# Reading a minibinder's interface with a polyketide cyclase

The target, a polyketide cyclase from Pseudomonadota (possibly one domain of it): MKNLSMLLSLMVIFAVQVDAAPSKAEAEVATAFAKYFQARTDQDYKTVVALESASGTLNTNSDGSFHKSLNKQSEADWKASTLGGTLTTYHPDFTELADGVVHVRFYYEGVIVTPNVTRDYRTRASMNWVKEGGQWVAKTMHFSAANFGDVTVTQPTDF

The starting design, a 91-residue minibinder: MKLTAKEKVEKIKEAARKGKMNFKALDEVLEEFFEKGFEDKARLFNIVFHYINMAVRAHKKGIELDIIKGLSYEETLERLFKKLEELVKEL

Co-folded model of the target and the binder:
Amino acid sequence: MKNLSMLLSLMVIFAVQVDAAPSKAEAEVATAFAKYFQARTDQDYKTVVALESASGTLNTNSDGSFHKSLNKQSEADWKASTLGGTLTTYHPDFTELADGVVHVRFYYEGVIVTPNVTRDYRTRASMNWVKEGGQWVAKTMHFSAANFGDVTVTQPTDF
Amino acid sequence: MKLTAKEKVEKIKEAARKGKMNFKALDEVLEEFFEKGFEDKARLFNIVFHYINMAVRAHKKGIELDIIKGLSYEETLERLFKKLEELVKEL
């Protein structure tokens, strides 16, 4: 009974400290994640491809297509898939799931342009980052549209 | 001393008037909304920021985007800036 009570006290103290600070892996992935999405925004597809797994990525897109088989996108593939508009990530959180695996949850939102309309683009997204040859790279990506249950769609007249 | 959300909006306006976008200030304001649980304001702030970005990009290319019908580029920016200012009042 005394040993169990002392163990619980130590676990509480340790848990509070662990919850307050990111792991080294989480901090390193936060840096790589920021660089990756800045590169996508800048259409720096050489950097984008360099931060994706050398064996390819597993992608689920927000456009209603079936999820993709493992595929290594080239710079040309990235250029061909460029959308009109501008997007950014916000509020990423990073969770080390295992040695060499960090999970990221984030919002990916902004404005897209189609030929006849400029409109809101909103997704809830997740990624897994893995360590390959000492470098953190993106391995999985999932983007889900955040339209269900949303009662507000931004109109230009809201300005 | 840390910048207030209002001061971060002023940084965004200053950059946009020079044809640039301050993504660091954007990220910091969005995190403040998130921390307070103001999810709808965070979304709207981000969307307005990106409308400003589209206006700035189009203007630099000499392309006319009618984001707000009947307004000039400068009038459009000032209207969108005012919306950013309104959104951060609760921070």

The site on the target centers on strands carrying Gly85 to Tyr90, Glu109, Val111, Val113 and Thr118 to Arg122. Around them lie a helix bearing Thr41, loop residues such as Leu83 and His91, and Phe159 at the chain's end.

All structures and binding outcomes here come from computation, not measurement. Each variant is built on the running best and compared with it.

## 1. E39N

Problem: What does E39N do by removing a negative charge from binder helix 3?

Solution: Predicted affinity rises, and this variant becomes the running best. Binder Glu39 forms a salt bridge with target Arg124, whereas Asn39 has no steady partner. The pose shifts: binder Arg43 pairs with target Glu109, Phe23 meets target Thr41 and Phe34 meets target Tyr90, while binder Leu30 and Glu31 lose contacts. The new arrangement apparently outweighs the lost bridge.

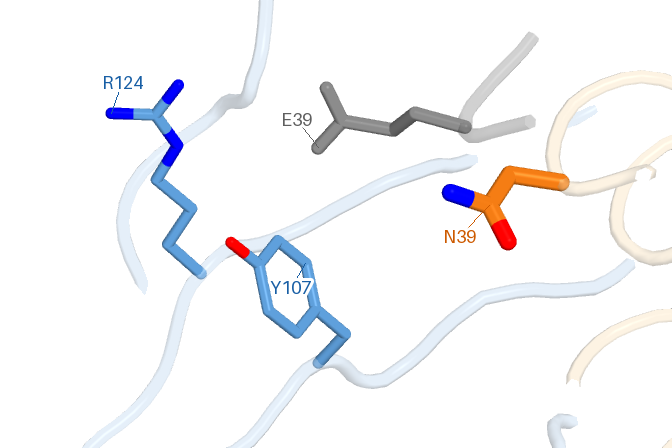
E39N near target Tyr107 and Arg124, with the old side chain gray, the new one orange and target residues blue. Each close-up shows one of several predicted models, with close polar atoms joined by dashes; the text counts only contacts that most of the models share.

## 2. M54F

Problem: How does M54F, an aromatic substitution in helix 3, fare?

Solution: Computed binding drops sharply, and no reliable pose emerges. Binder Met54 nestles among target Leu83, Gly85, Thr86, Val111 and Val113. A flexible chain can follow that surface, where a rigid ring probably crowds it.

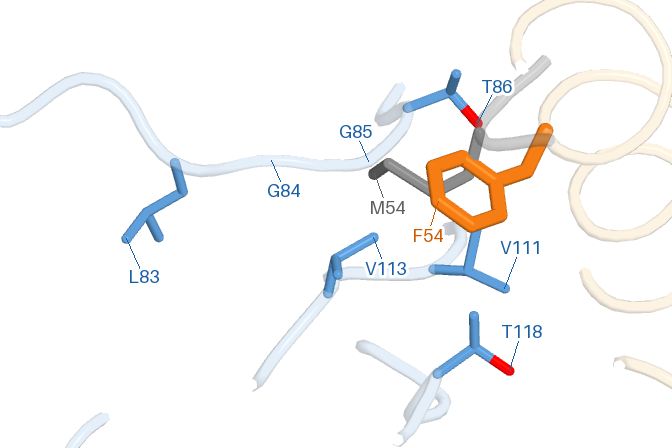
M54F beside target Leu83, Gly85, Thr86, Val111 and Val113.

## 3. E85D

Problem: What follows when E85D shortens an acidic side chain in helix 4?

Solution: The modelled interaction gets much weaker, and its geometry becomes uncertain. Binder Glu85 has no steady target contact, so the interface offers no explanation. Aspartate's lower helix propensity may play a part.

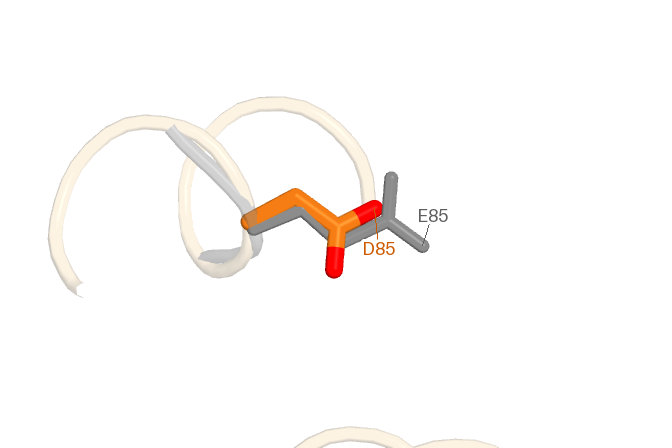
E85D overlaid on the earlier pose, with no target residue close enough to draw.

## 4. L65M/I68V

Problem: What do the hydrophobic swaps L65M/I68V do in the loop after helix 3?

Solution: Predicted affinity falls steeply, leaving no trustworthy pose. In the running best, binder Leu65 rests on target Leu83 and Ile68 on target Phe159. Both fits may depend on exact shape, but the mutations' effects cannot be separated.

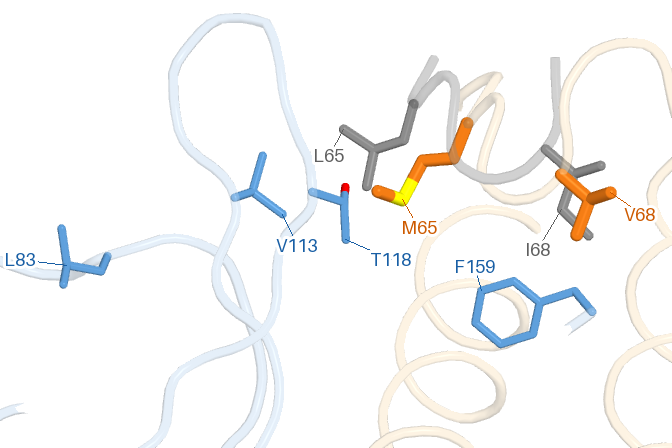
L65M/I68V with target Leu83, Val113, Thr118 and Phe159.

## 5. L26K

Problem: What happens when L26K puts a positive charge in helix 2?

Solution: Computed binding goes far down, and the binder cannot be placed with confidence. Binder Leu26 only grazes target Thr88. Lysine may bring a charge into a sheltered spot with nothing to balance it.

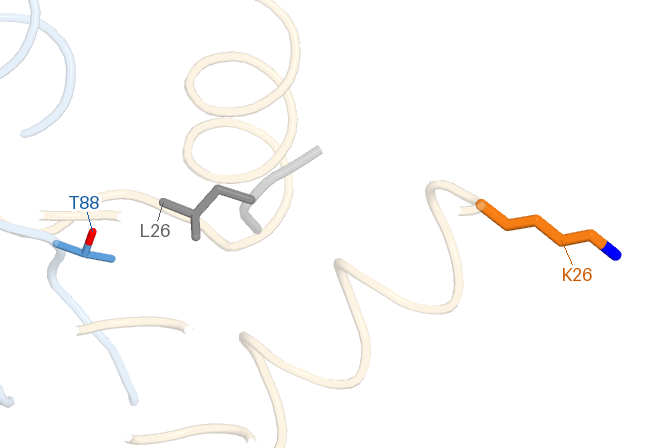
L26K overlaid on the earlier pose, near target Thr88.

## 6. V48P

Problem: How does helix 3 respond to V48P?

Solution: The modelled interaction weakens greatly, with no dependable pose. Binder Val48 merely brushes target Phe159, so the likelier cause is structural. Proline lacks a backbone hydrogen-bond donor and tends to kink helices, and this helix carries much of the interface.

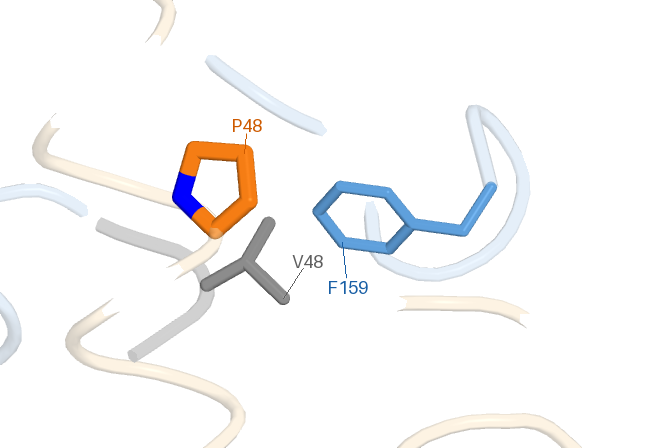
V48P next to target Phe159.

## 7. R43Y

Problem: What comes of R43Y, which trades a charge for a ring in helix 3?

Solution: Predicted affinity falls. Binder Arg43 hydrogen-bonds to and lies against target Tyr90 and forms a salt bridge with Glu109, despite the like charge of target Arg122 nearby. Tyr43 instead leans on Glu109 and Arg122 and hydrogen-bonds to target Asp120, while binder Tyr51 and Ile67 lose contacts. The new interactions seem a poor exchange.

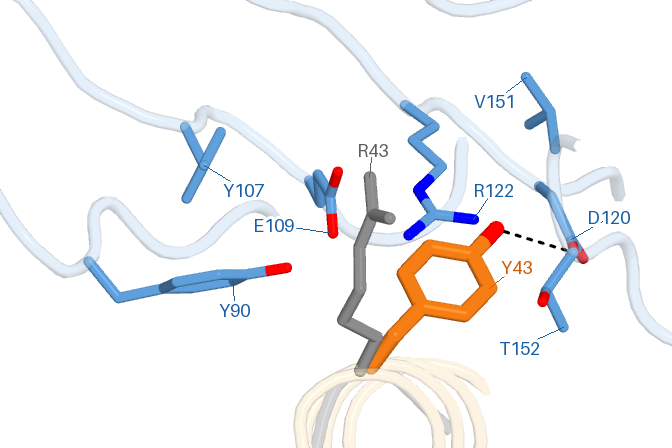
R43Y among target Tyr90, Glu109, Asp120 and Arg122.

## 8. R43E

Problem: What if R43E reverses the charge at that position?

Solution: Computed binding goes down. Binder Glu43 forms salt bridges with target Arg122 and Arg124 but sits near the like-charged Glu109. Some packing is gained elsewhere, while binder Asn46 and His50 lose hydrogen bonds to target Thr88 and Thr86. In this mixed-charge patch, pairing with Glu109 appears more useful.

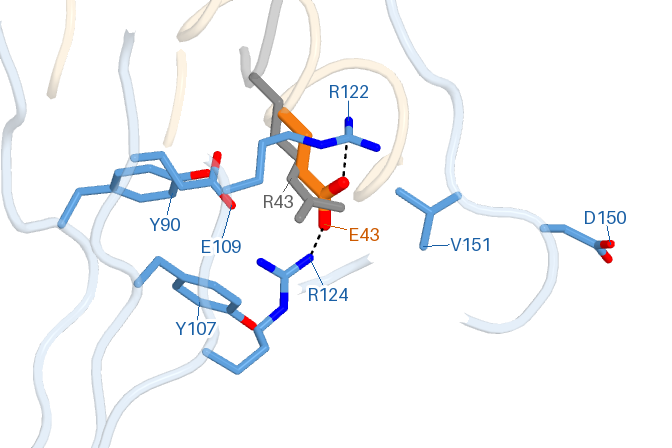
R43E among target Tyr90, Glu109, Arg122 and Arg124.

## 9. F23Y/L80I

Problem: What is the effect of F23Y/L80I, in helices 2 and 4?

Solution: Predicted affinity is essentially unchanged, so the running best stays. Binder Tyr23 still meets target Thr41, and Ile80 still meets target Phe159. Contacts gained around target Phe159 and Thr154 may offset those lost at Thr86.

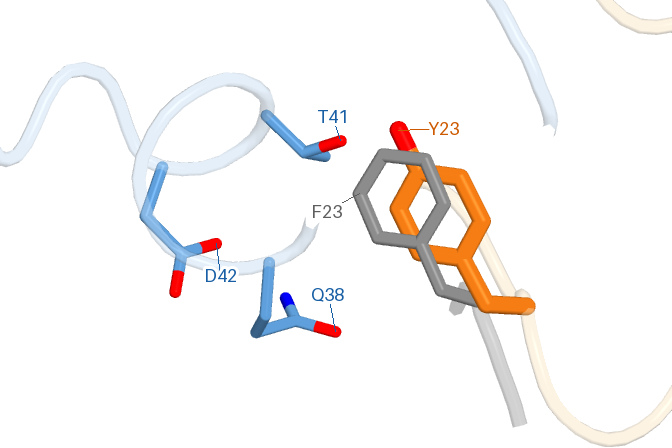
F23Y beside target Gln38, Thr41 and Asp42.

## 10. N53M/R79Q

Problem: Where does N53M/R79Q, in helices 3 and 4, take the design?

Solution: The modelled interaction gets far weaker, and no pose is convincing. Binder Asn53 hydrogen-bonds to target Thr86, and Arg79 to the backbone of target Phe159. Methionine cannot replace the first bond, and glutamine may be too short for the second. Either change could be responsible.

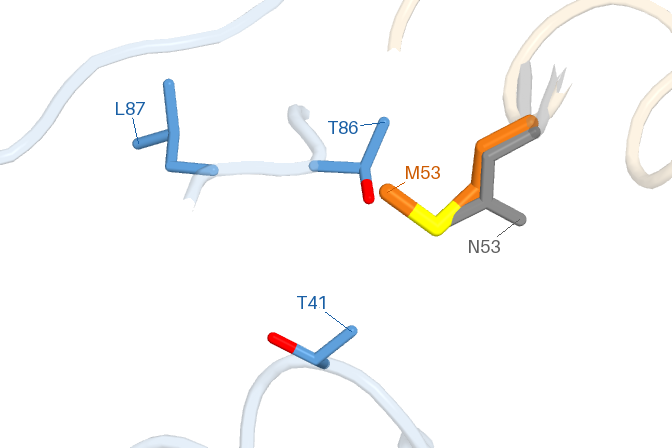
N53M overlaid on the earlier pose, with target Thr41, Thr86 and Leu87.

## 11. F33L/F38M

Problem: What happens when F33L/F38M removes rings from helix 2 and the following loop?

Solution: Computed binding goes up substantially, making this the running best. Neither binder position touches the target steadily, before or after, and binder Lys83 even loses its contact with target Asp158. Contacts do not explain the gain. Better packing within the binder is possible, though neither mutation can be credited alone.

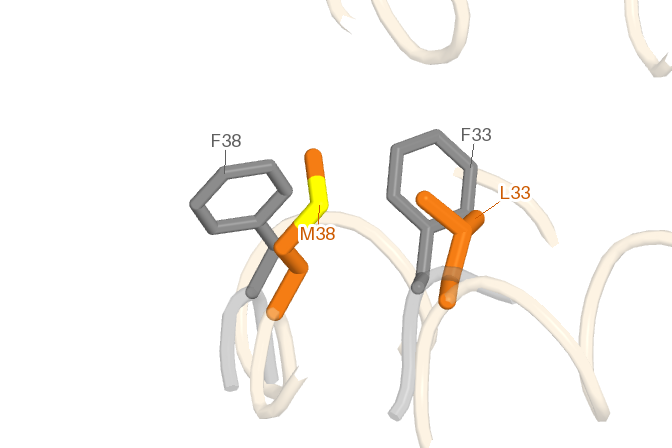
F33L/F38M, with no target residue near enough to show.

## 12. Y51N/L80E

Problem: How do the polar replacements Y51N/L80E fare in helices 3 and 4?

Solution: Predicted affinity plunges, and the pose is left in doubt. Binder Tyr51 lies against target Val111, Thr118, Arg119 and Phe159 and hydrogen-bonds to Asp120, while binder Leu80 also covers Phe159. Together the mutations probably strip away much of that nonpolar cover.

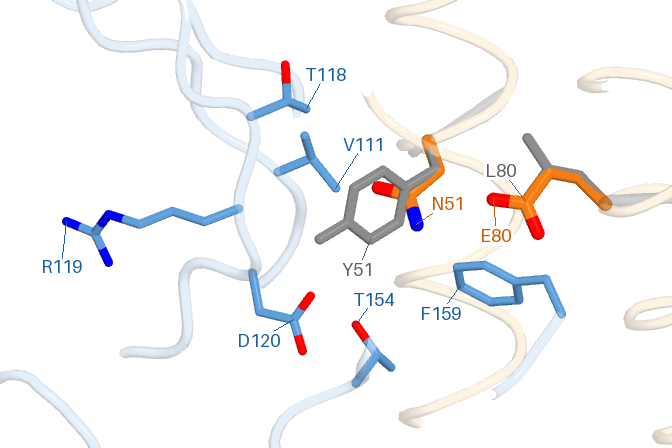
Y51N/L80E overlaid on the earlier pose, near target Val111, Thr118, Asp120 and Phe159.

## 13. R43S

Problem: What does a small polar side chain do in R43S?

Solution: The modelled interaction weakens markedly. Binder Ser43 hydrogen-bonds to target Glu109 and Arg122 but gives up the salt bridge and the contact with target Tyr90. Despite gains along helix 2, binder Asn46 and His50 again lose hydrogen bonds. Comparing all the replacements here suggests that arginine's reach and positive charge both count.

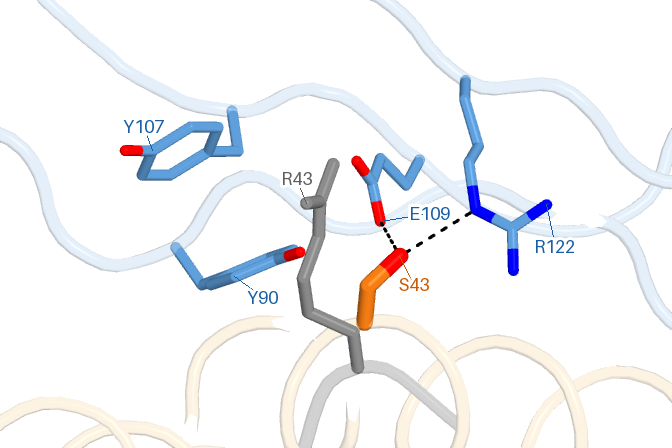
R43S with target Tyr90, Tyr107, Glu109 and Arg122.

## 14. F34W/Y51W

Problem: What results when F34W/Y51W enlarges rings in helices 2 and 3?

Solution: Computed binding goes down a long way. Binder Trp34 keeps phenylalanine's contacts with target Tyr90 and His91. Trp51 retains most of tyrosine's but loses target Phe159 and the bond to Asp120's backbone. Those losses may contribute, although neither tryptophan is tested alone.

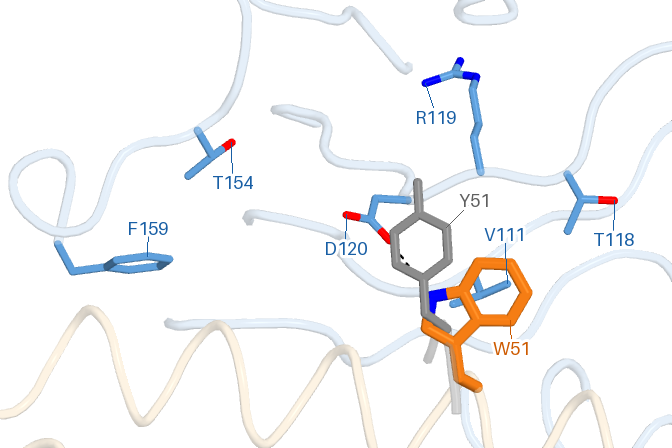
Y51W beside target Val111, Thr118, Arg119, Asp120 and Phe159.

## 15. L26M

Problem: What does L26M change by placing an unbranched side chain in helix 2?

Solution: The modelled interaction gets stronger, and the mutation joins the running best. Binder Met26 settles against target Thr88, which leucine hardly reaches. Methionine seems to close the gap without the charge that lysine brings.

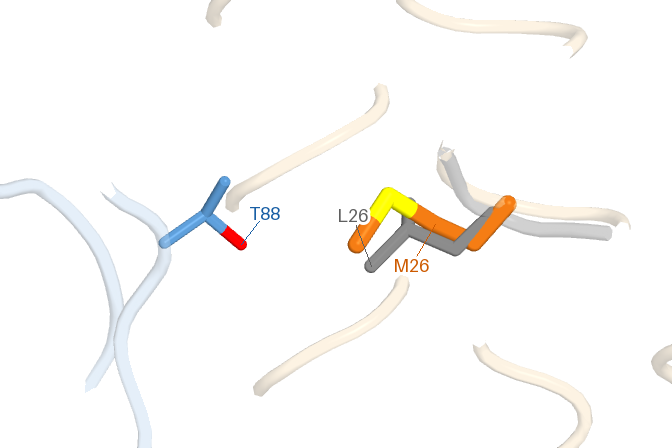
L26M next to target Thr88.

## 16. Y51K/M54I

Problem: How does Y51K/M54I play out on neighboring turns of helix 3?

Solution: Predicted affinity falls. Binder Lys51 forms a salt bridge with target Asp120 and touches Thr154 and Phe159, but leaves Val111, Thr118 and Arg119. Binder Ile54 keeps target Thr86, Val111 and Val113 while losing Leu83 and Gly85. The bridge apparently cannot repay the combined loss of packing.

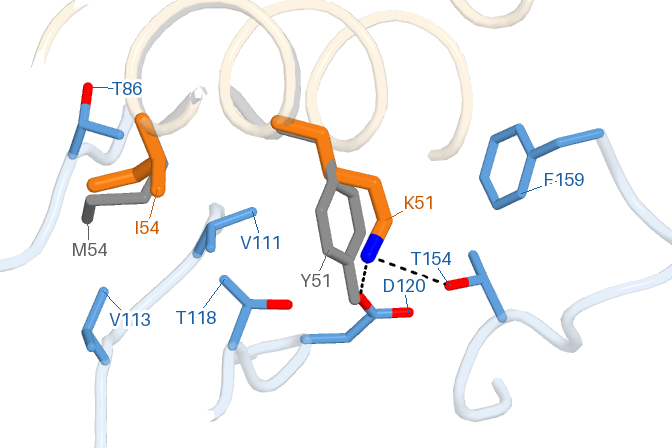
Y51K/M54I with target Thr86, Val111, Val113, Asp120 and Phe159.

## 17. M26Q/L30F

Problem: What is the net effect of M26Q/L30F in helix 2?

Solution: Computed binding goes down. Binder Gln26 scarcely reaches target Thr88, although Phe30 sits more fully on target Tyr90 than leucine does and binder Glu31 gains a hydrogen bond to target His91. Losing methionine's packing fits the earlier results at position 26, but Phe30 may share responsibility.

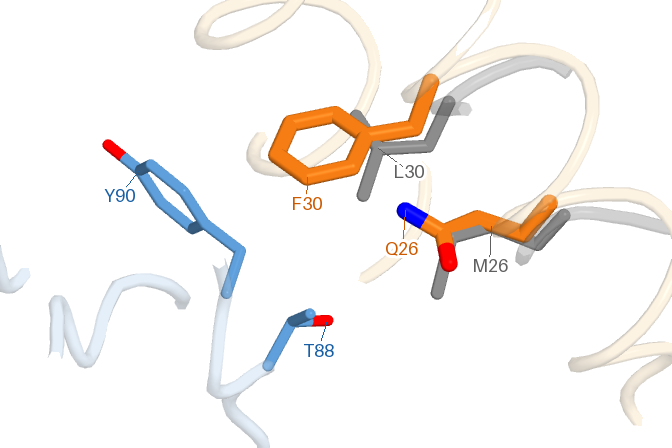
M26Q/L30F near target Thr88 and Tyr90.

## 18. F34I

Problem: What happens when F34I swaps a ring for a branched chain in helix 2?

Solution: The modelled interaction gets much weaker. Binder Ile34 still touches target Tyr90 and His91, but the wider interface rearranges. Binder Asn46 and His50 gain packing, while Arg43 loses its bridge to target Glu109, Phe23 leaves target Thr41, and His50 loses its bond to target Thr88's backbone. Phenylalanine's flat ring may help hold the whole pose.

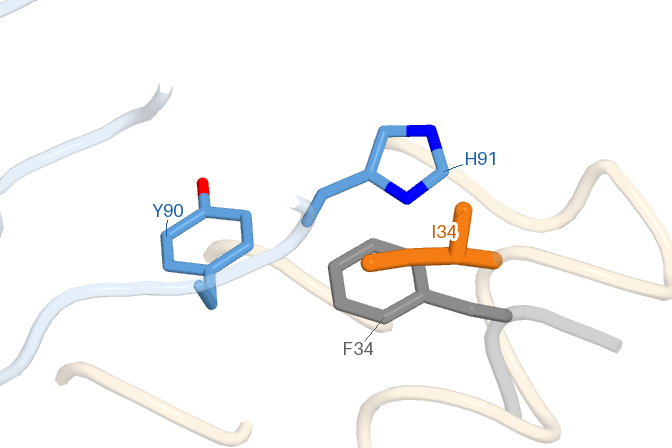
F34I against target Tyr90 and His91.

## What the target wants

The overall best design, L26M/F33L/F38M/E39N, has this sequence: MKLTAKEKVEKIKEAARKGKMNFKAMDEVLEELFEKGMNDKARLFNIVFHYINMAVRAHKKGIELDIIKGLSYEETLERLFKKLEELVKEL

Its predicted affinity is far above the starting design's, and its interface is modelled with confidence.

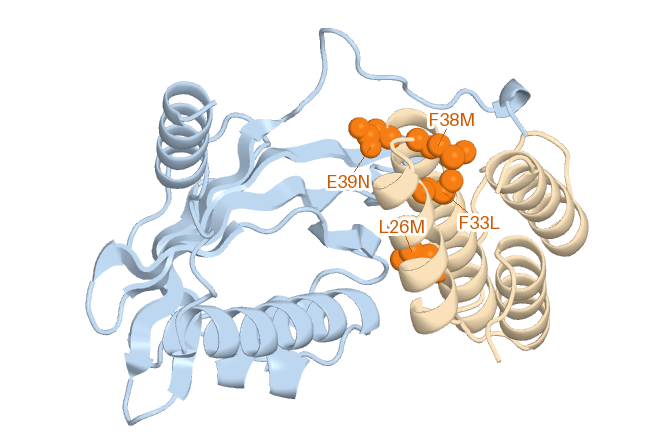
The final complex, with the target pale blue, the binder pale orange and side chains that differ from the start as orange spheres.

The predictions favor an intact helix 3 across the target's strands. On it, Arg43 supplies a long, positive side chain for target Glu109 and Tyr90. Tyr51 offers a ring and hydrogen bonds near target Val111 and Asp120, and flexible Met54 fits between target Leu83 and Val113. Binder Asn46, His50, Asn53 and Arg57 hydrogen-bond along the target's edge from Leu83 to Thr88, though none is tested alone.

On the flanks, the models favor binder Met26 against target Thr88 and Phe34 against Tyr90 and His91. The best design also keeps hydrophobic Leu65 on target Leu83, and Ile68 and Leu80 around target Phe159. Asn39 and the Leu33/Met38 pair are favored without steady target contacts.

The predictions argue against proline in helix 3, lysine at position 26, aspartate at 85, a rigid ring at 54, and replacing Arg43 or Phe34. Paired mutations also caution against replacing Tyr51, even to gain a salt bridge.